Q: The target is nuclear protein SET from an unclassified Parcubacteria group organism, possibly just one domain of it, and the binder is a 64-residue miniprotein.

Target sequence: MLLVKTYLASSKIHGIGLFAGQNIKKGKKTWGYTAGFDSALNPQKVKRMPQSLRDFIYTYASLSMTSHKYILGNDNVRFTNHSTSPNLEAVKIKGEVEKIARAKRDIKKGEELTIDYRTFDKEDATGDKGYLN

Starting binder: MASSRRGAERNAIFRNPSLETLRREAARYGAEGLALFLGMLRSVAEDQRDPEIKRIIEEFLASQ

Backbone model:
Amino acid sequence: MLLVKTYLASSKIHGIGLFAGQNIKKGKKTWGYTAGFDSALNPQKVKRMPQSLRDFIYTYASLSMTSHKYILGNDNVRFTNHSTSPNLEAVKIKGEVEKIARAKRDIKKGEELTIDYRTFDKEDATGDKGYLN
Amino acid sequence: MASSRRGAERNAIFRNPSLETLRREAARYGAEGLALFLGMLRSVAEDQRDPEIKRIIEEFLASQ
């Protein structure tokens, strides 16, 4: 679940992007997996789903490096664009199964929020897709 | 976390959306996938600050 104010707008990076709706201090947690709000889907169960539902999950979920489940964010966090010089970082913290996102530096209201997909999505870790460059 | 393995490429439909491009993307989903796609579009329209993108998505949703 997103834990800071955000909005969507046209991105100079790709399509639409997620933007800071408030100033965010370095180290502020911006997203964390929230049971009962976000989805953690077993890959074997996903394989048995109807193809149309699988297509959505494979498009918008990330594959967790820690639980090996598909993590489907159920808010606009899914529009956070990739950058090789991001202002957010994915980190593993004690007491949470899924990596959280936090501000890598101070972020001003109106900045696009970006993260390196290779640091949290198991399928992007190999780094050969066009949107990763 | 924020991204799918293909979400960034498919989110390109929001760069210059039209009723035609939204209808074409919707046609790729069956009933269950379409419900998730429409729910996503409602969330996008709610928080979208580009008035042209917001208007096109709202017009598409009204036609569903």
């Amino acid at each position: 679940m997103l834990l800071v104010k955000t909005y969507l707008a046209s991105s100079k990076i790709h399509g639409i992007g997620l933007f800071a709706g408030q100033n965010i201090k370095k180290g502020k947690k911006t997203w964390g997996y929230t049971a009962g709000f976000d989805s953690a889907l077993n890959p074997q169960k996903v394989k048995r789903m109807p193809q149309s539902l699988r297509d959505f999950i494979y498009t918008y979920a990330s594959l967790s490096m820690t639980s090996h489940k598909y993590i489907l964010g159920n808010d606009n966090v899914r529009f956070t664009n990739h950058s090789t010089s991001p202002n957010l970082e994915a980190v593993k913290i004690k007491g949470e199964v899924e990596k959280i996102a936090r501000a890598k530096r101070d972020i001003k209201k109106g900045e696009e929020l970006t993260i390196d997909y290779r640091t949290f999505d198991k399928e992007d870790a190999t780094g050969d897709k066009g949107y990763l460059n | 976390m924020a991204s799918s393995r293909r979400g960034a490429e498919r989110n390109a439909i929001f760069r210059n959306p039209s009723l035609e491009t939204l209808r074409r993307e919707a046609a790729r989903y069956g009933a269950e996938g379409l419900a998730l796609f429409l729910g996503m579009l409602r969330s996008v329209a709610e928080d979208q600050r580009d008035p042209e993108i917001k208007r096109i998505i709202e017009e598409f949703l009204a036609s569903q």

What is the site like?

A: It spans helices, strands and loops. The binder's third helix lies against target Leu53, Phe56, Tyr60, Phe79 and Leu8 and hydrogen bonds to Asn76. Its first helix reaches target Thr59, His14 and Ile16, and its N-terminus rests near Trp31. Every structure and binding outcome here comes from prediction, with nothing measured.

Q: What does S43E do to the starting binder?

A: It is predicted to weaken binding. Binder Ser43, in the third helix, hydrogen bonds to target Asn76 through both backbone and side chain. Glutamate keeps only the backbone bond, so the small hydroxyl probably suits this spot better. Binder Arg5 also loses its bond to the target's Tyr58 backbone. The start remains the running best.

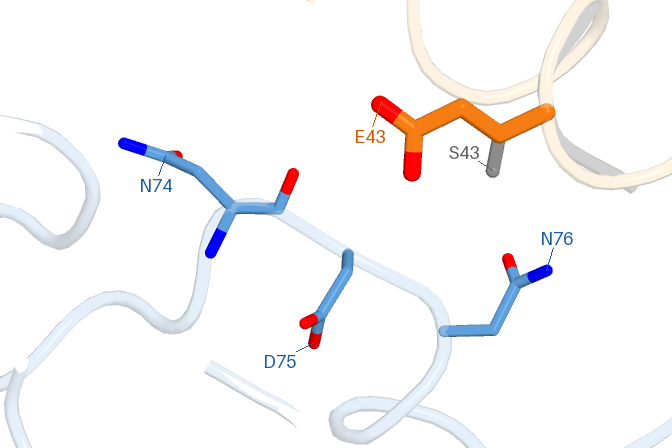
S43E is shown with target Asn74, Asp75 and Asn76, with the old side chain gray, the new one orange and target residues blue. These views use one predicted model apiece and draw its polar contacts as dashes; the text follows the consensus of the predictions, so the two can differ.

Q: And Y29K?

A: Computed binding goes down sharply, and the change is dropped. Binder Tyr29, in a loop, rests against target Phe56. With lysine, no reliable pose emerges, perhaps because a flexible, charged chain replaces ring-to-ring packing poorly.

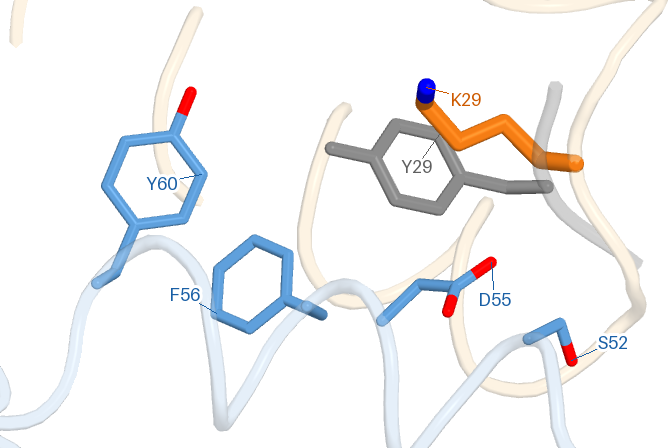
Y29K, laid onto the earlier pose, appears with target Ser52, Asp55, Phe56 and Tyr60.

Q: How does F37K fare?

A: It underperforms badly in silico and is set aside. Binder Phe37, in the third helix, only grazes target Phe56, yet lysine leaves the binding mode uncertain. So light a contact hardly explains this; the ring may also support the binder's own fold.

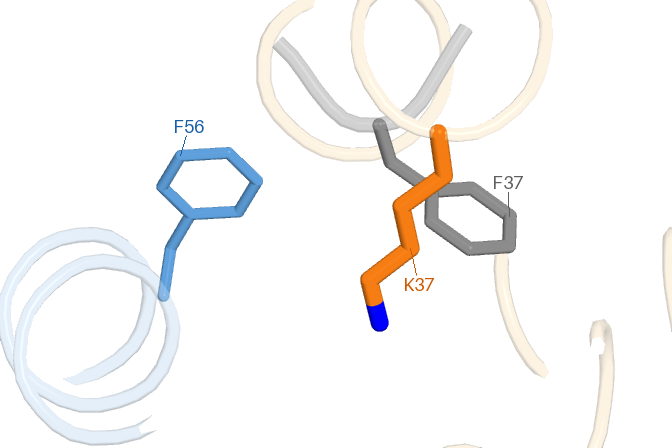
F37K is shown beside target Phe56.

Q: What about A2P with Q48T?

A: The pair is predicted to be very harmful, so the start stays. Binder residue 2 leaves target Thr80 for Trp31, Ile71, Leu72, Gly73 and Val77. In the loop after the third helix, Thr48 still touches target Leu8 and adds a hydrogen bond to its backbone. However, binder Arg5 loses its links to target Tyr58 and Glu123, and Ser43 loses its backbone bond to Asn76. Those losses may outweigh the gains, but neither change can be blamed alone.

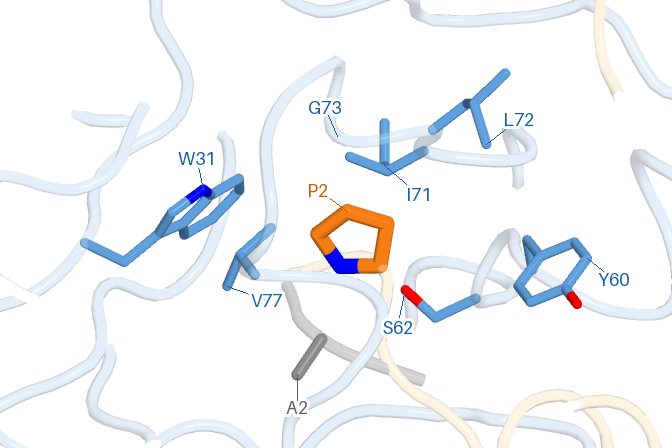
A2P is shown among target residues including Trp31, Ile71, Leu72 and Val77.

Q: And A2K with M40F?

A: Computed binding falls steeply, with no dependable pose, and neither change is kept. Binder Ala2 originally touches target Thr80, while Met40, in the third helix, nestles among Phe56, Tyr60, Arg78 and Phe79. A rigid ring may fit there less well than flexible methionine, though the lysine could also be responsible.

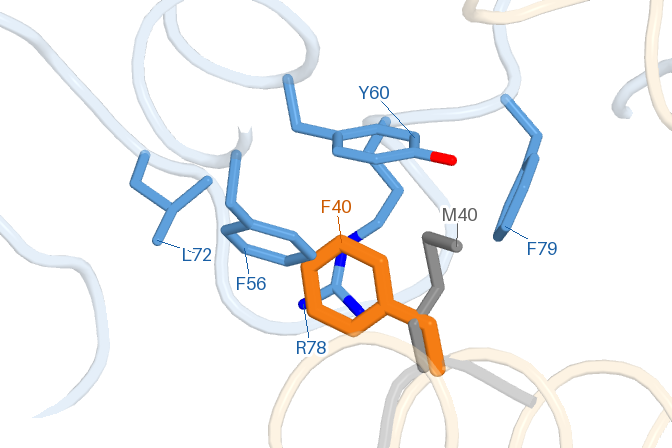
M40F is shown with target Phe56, Tyr60, Leu72, Arg78 and Phe79.

Q: What happens with A2P and G33I?

A: This design falls far below the running best in silico. Pro2 finds no lasting partner on the target. In the third helix, Ile33 packs against target Leu53, which glycine only brushes, but binder Tyr29 loses Phe56 and Arg5 loses Tyr58. The added bulk might displace Tyr29, although the proline's effect cannot be separated out.

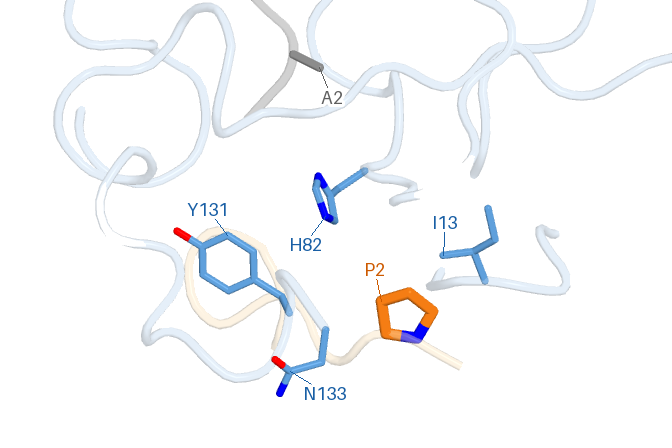
A2P, with the old binder laid onto the new pose, appears with target Ile13, His82, Tyr131 and Asn133.

Q: What does S43P do?

A: It is predicted to be harmful and is discarded. Like glutamate, proline keeps the backbone bond to target Asn76 but loses the side-chain one, and binder Arg5 again lets go of Tyr58. Proline may strain the helix too, but the missing hydroxyl is an explanation that fits both replacements.

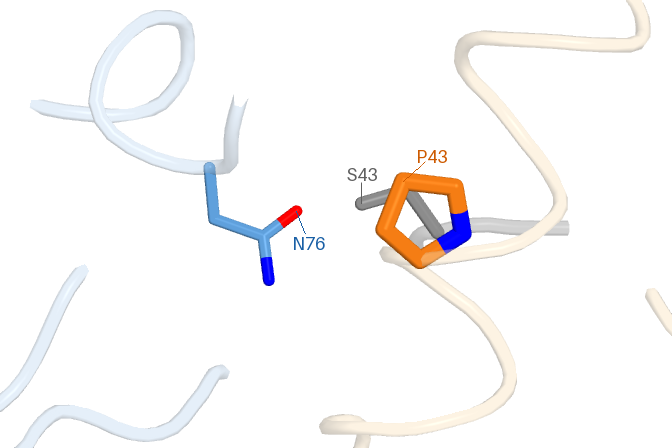
S43P is shown next to target Asn76.

Q: And R6Y?

A: Computed binding is essentially unchanged, so the start stays. Binder Arg6, in the first helix, lies against target Thr59, which tyrosine only skims. That packing seems to matter little in this design.

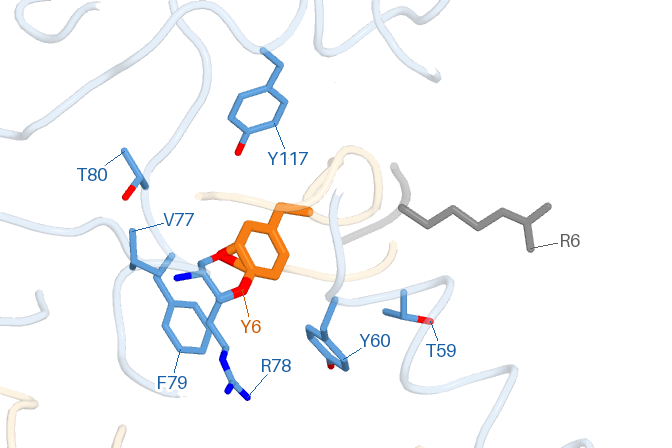
R6Y, with the old binder laid onto the new pose, appears with target residues including Thr59, Tyr60 and Arg78.

Q: What about R6Q with M40Q?

A: Together they are predicted to weaken binding greatly, leaving no trustworthy pose, and both are dropped. Since position 6 tolerates tyrosine, suspicion falls on Gln40, which would put a polar amide among the target's aromatic rings. That remains an inference, as neither change appears alone.

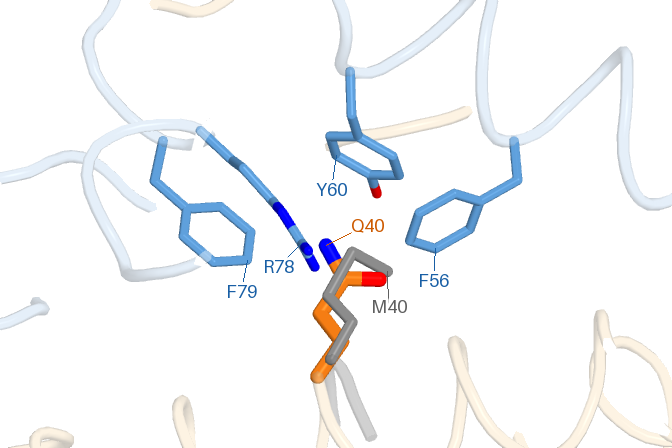
M40Q is shown with target Phe56, Tyr60, Arg78 and Phe79.

Q: How do A2V and E32I fare?

A: They underperform in silico and are not kept. Binder residue 2 trades target Thr80 for Val77. In the third helix, Glu32 lightly touches target Pro50 and Leu53, whereas isoleucine settles against Leu53. Binder Met1 gains a backbone bond to target Ser62, and Arg5 loses its bond to Tyr58. These mixed shifts give no clear cause.

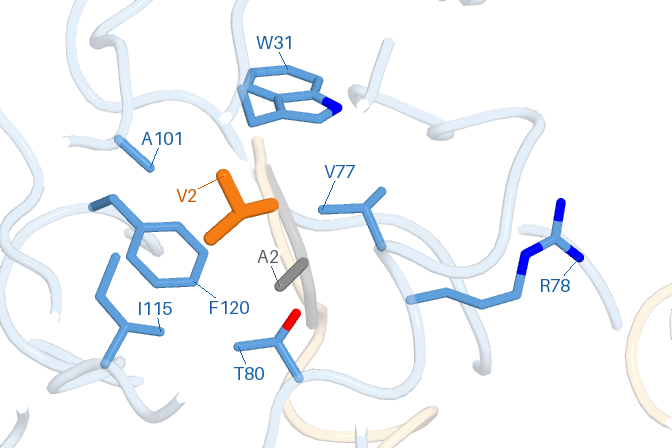
A2V is shown among target residues including Trp31, Val77 and Thr80.

Q: And G7Q with Q48M?

A: The pair is predicted to strengthen binding and becomes the running best. Binder Met48 keeps glutamine's contact with target Leu8 and also reaches Ile16, plausibly a better match for two nonpolar side chains. In the first helix, Gly7 just brushes target Thr59, and Gln7 has no stable contact, though it may favor the helix. The credit cannot be divided. Binder Arg15 leaves target Gly15, and Arg5 loses Tyr58 here too, so that bond appears dispensable.

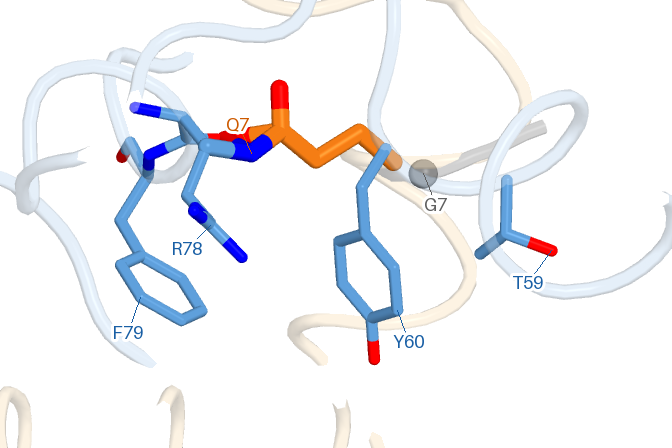
G7Q is shown with target Thr59, Tyr60, Arg78 and Phe79.

Q: On that design, what do L36H and V44T do?

A: Computed binding drops a long way, and both are rejected. These third-helix positions keep their target partners, Leu53 and Phe56 for residue 36, and Leu8 and Phe79 for residue 44. But both become more polar against greasy surfaces, which probably costs something. Binder Met40 also loses Phe56, and Ser43 its backbone bond to Asn76.

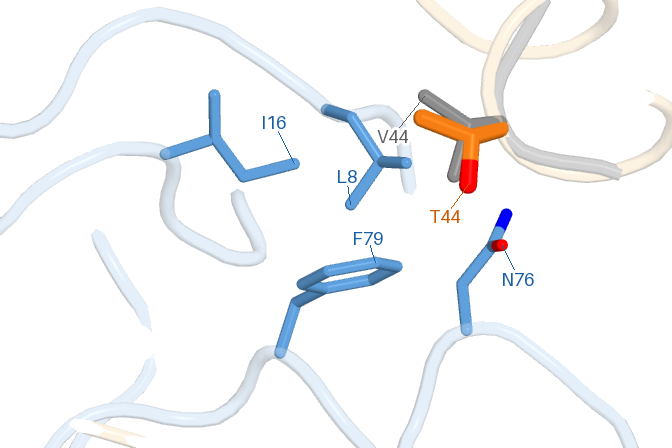
V44T is shown with target Leu8, Ile16, Asn76 and Phe79.

Q: And Q7S?

A: It is predicted to be harmless but no help, so Gln7 stays. Serine touches target Tyr117, where glutamine has no steady partner, but the new contact seems to add little.

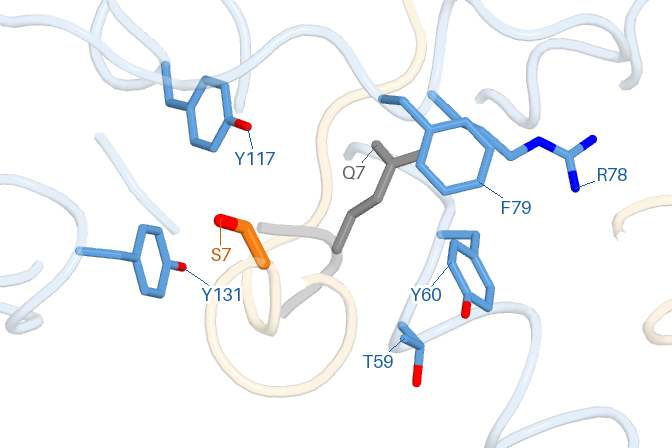
Q7S is shown with target residues including Thr59, Tyr117 and Tyr131.

Q: What about Q7S with M48F?

A: This design underperforms heavily in silico and is dropped. Ser7 now touches target Tyr131. Phe48 keeps target Leu8 and Ile16 and adds Ala9, and binder Asp47 gains packing against Leu8, but Ser43 loses its backbone bond to Asn76. Since Q7S alone is neutral, phenylalanine is the likely cause, perhaps because its bulk shifts the end of the helix.

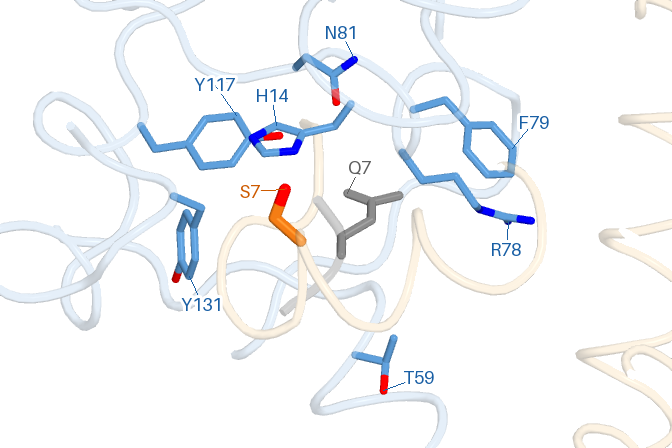
Q7S is shown with target residues including His14, Tyr117 and Tyr131.

Q: How about E32R with F37V?

A: They are predicted to weaken binding, so the running best holds. In that design, binder Glu32 hydrogen bonds to target Ser52 and touches Leu53. Arginine gives up the bond and lies against Pro50 and Leu53, while Val37 packs against Phe56, which phenylalanine only grazes. The pose moves: binder Arg6 gains a salt bridge to target Asp121, and Met1 leaves Trp31 and Phe120. Either change could drive this.

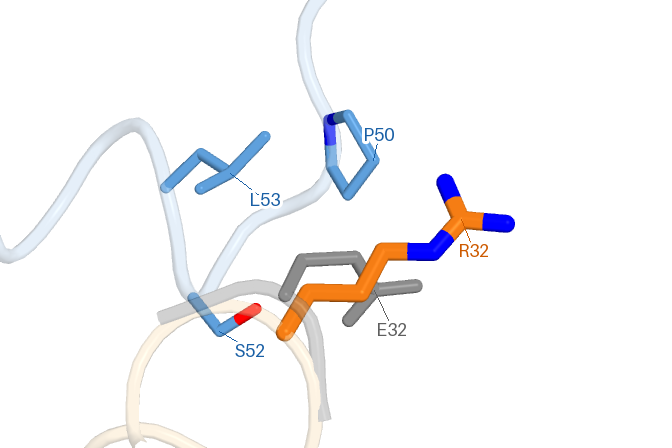
E32R is shown with target Pro50, Ser52 and Leu53.

Q: And Q7A?

A: Computed binding goes up, and this becomes the running best. Unlike glutamine, binder Ala7 engages the target steadily, with a backbone-to-backbone hydrogen bond to Thr59 and packing against Tyr60. Binder Met1 also gains target Val77 and Thr80 and a backbone bond with Lys99. A small, nonpolar, helix-favoring residue probably lets the helix sit close; serine's neutral result suggests that size alone is not enough.

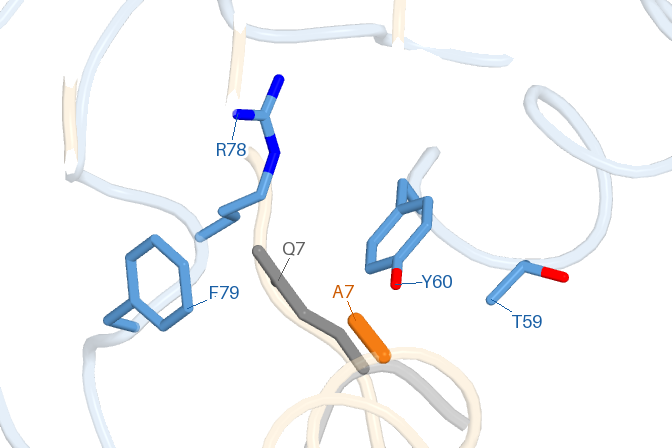
Q7A is shown with target Thr59, Tyr60, Arg78 and Phe79.

Q: Which design is best overall?

A: That last one, carrying G7A and Q48M relative to the start, which it far outperforms in silico. Its interface is predicted with confidence.

Final binder: MASSRRAAERNAIFRNPSLETLRREAARYGAEGLALFLGMLRSVAEDMRDPEIKRIIEEFLASQ

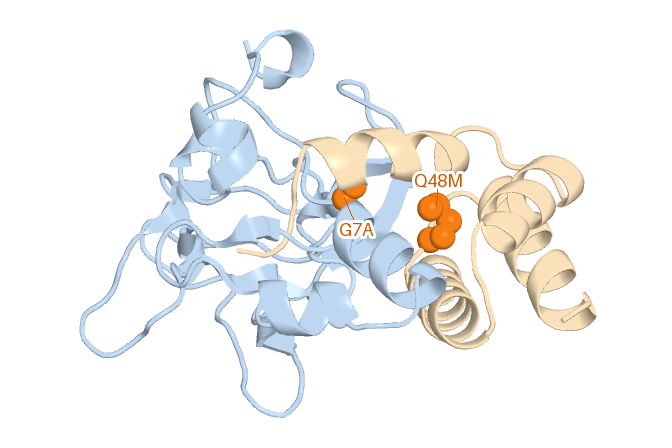
The whole final complex is shown with the target pale blue, the binder pale orange and side chains that differ from the start as orange spheres.

Q: What does this target want from a binder?

A: The predictions favor a nonpolar face on the third helix: binder Leu36 against target Leu53 and Phe56, Met40 among Phe56, Tyr60 and Phe79, and Val44 against Leu8 and Phe79. They also favor aromatic residues at binder positions 29 and 37 near Phe56, and serine at 43 for Asn76. Binder Asp47 and Arg49 pair their backbones with target Leu8, though neither is varied. Between them, flexible methionine at 48 suits target Leu8 and Ile16, while alanine at binder position 7 suits Thr59 and Tyr60.

They disfavor lysine at binder positions 29 and 37, glutamate or proline at 43, and probably phenylalanine at 48. Polar residues at 36, 40 or 44 and replacements of Ala2 or Glu32 also look risky, though that evidence comes only from paired changes. Extra contacts alone do not reliably raise computed binding, especially when the hydrogen bonds from binder Ser43 to target Asn76 suffer.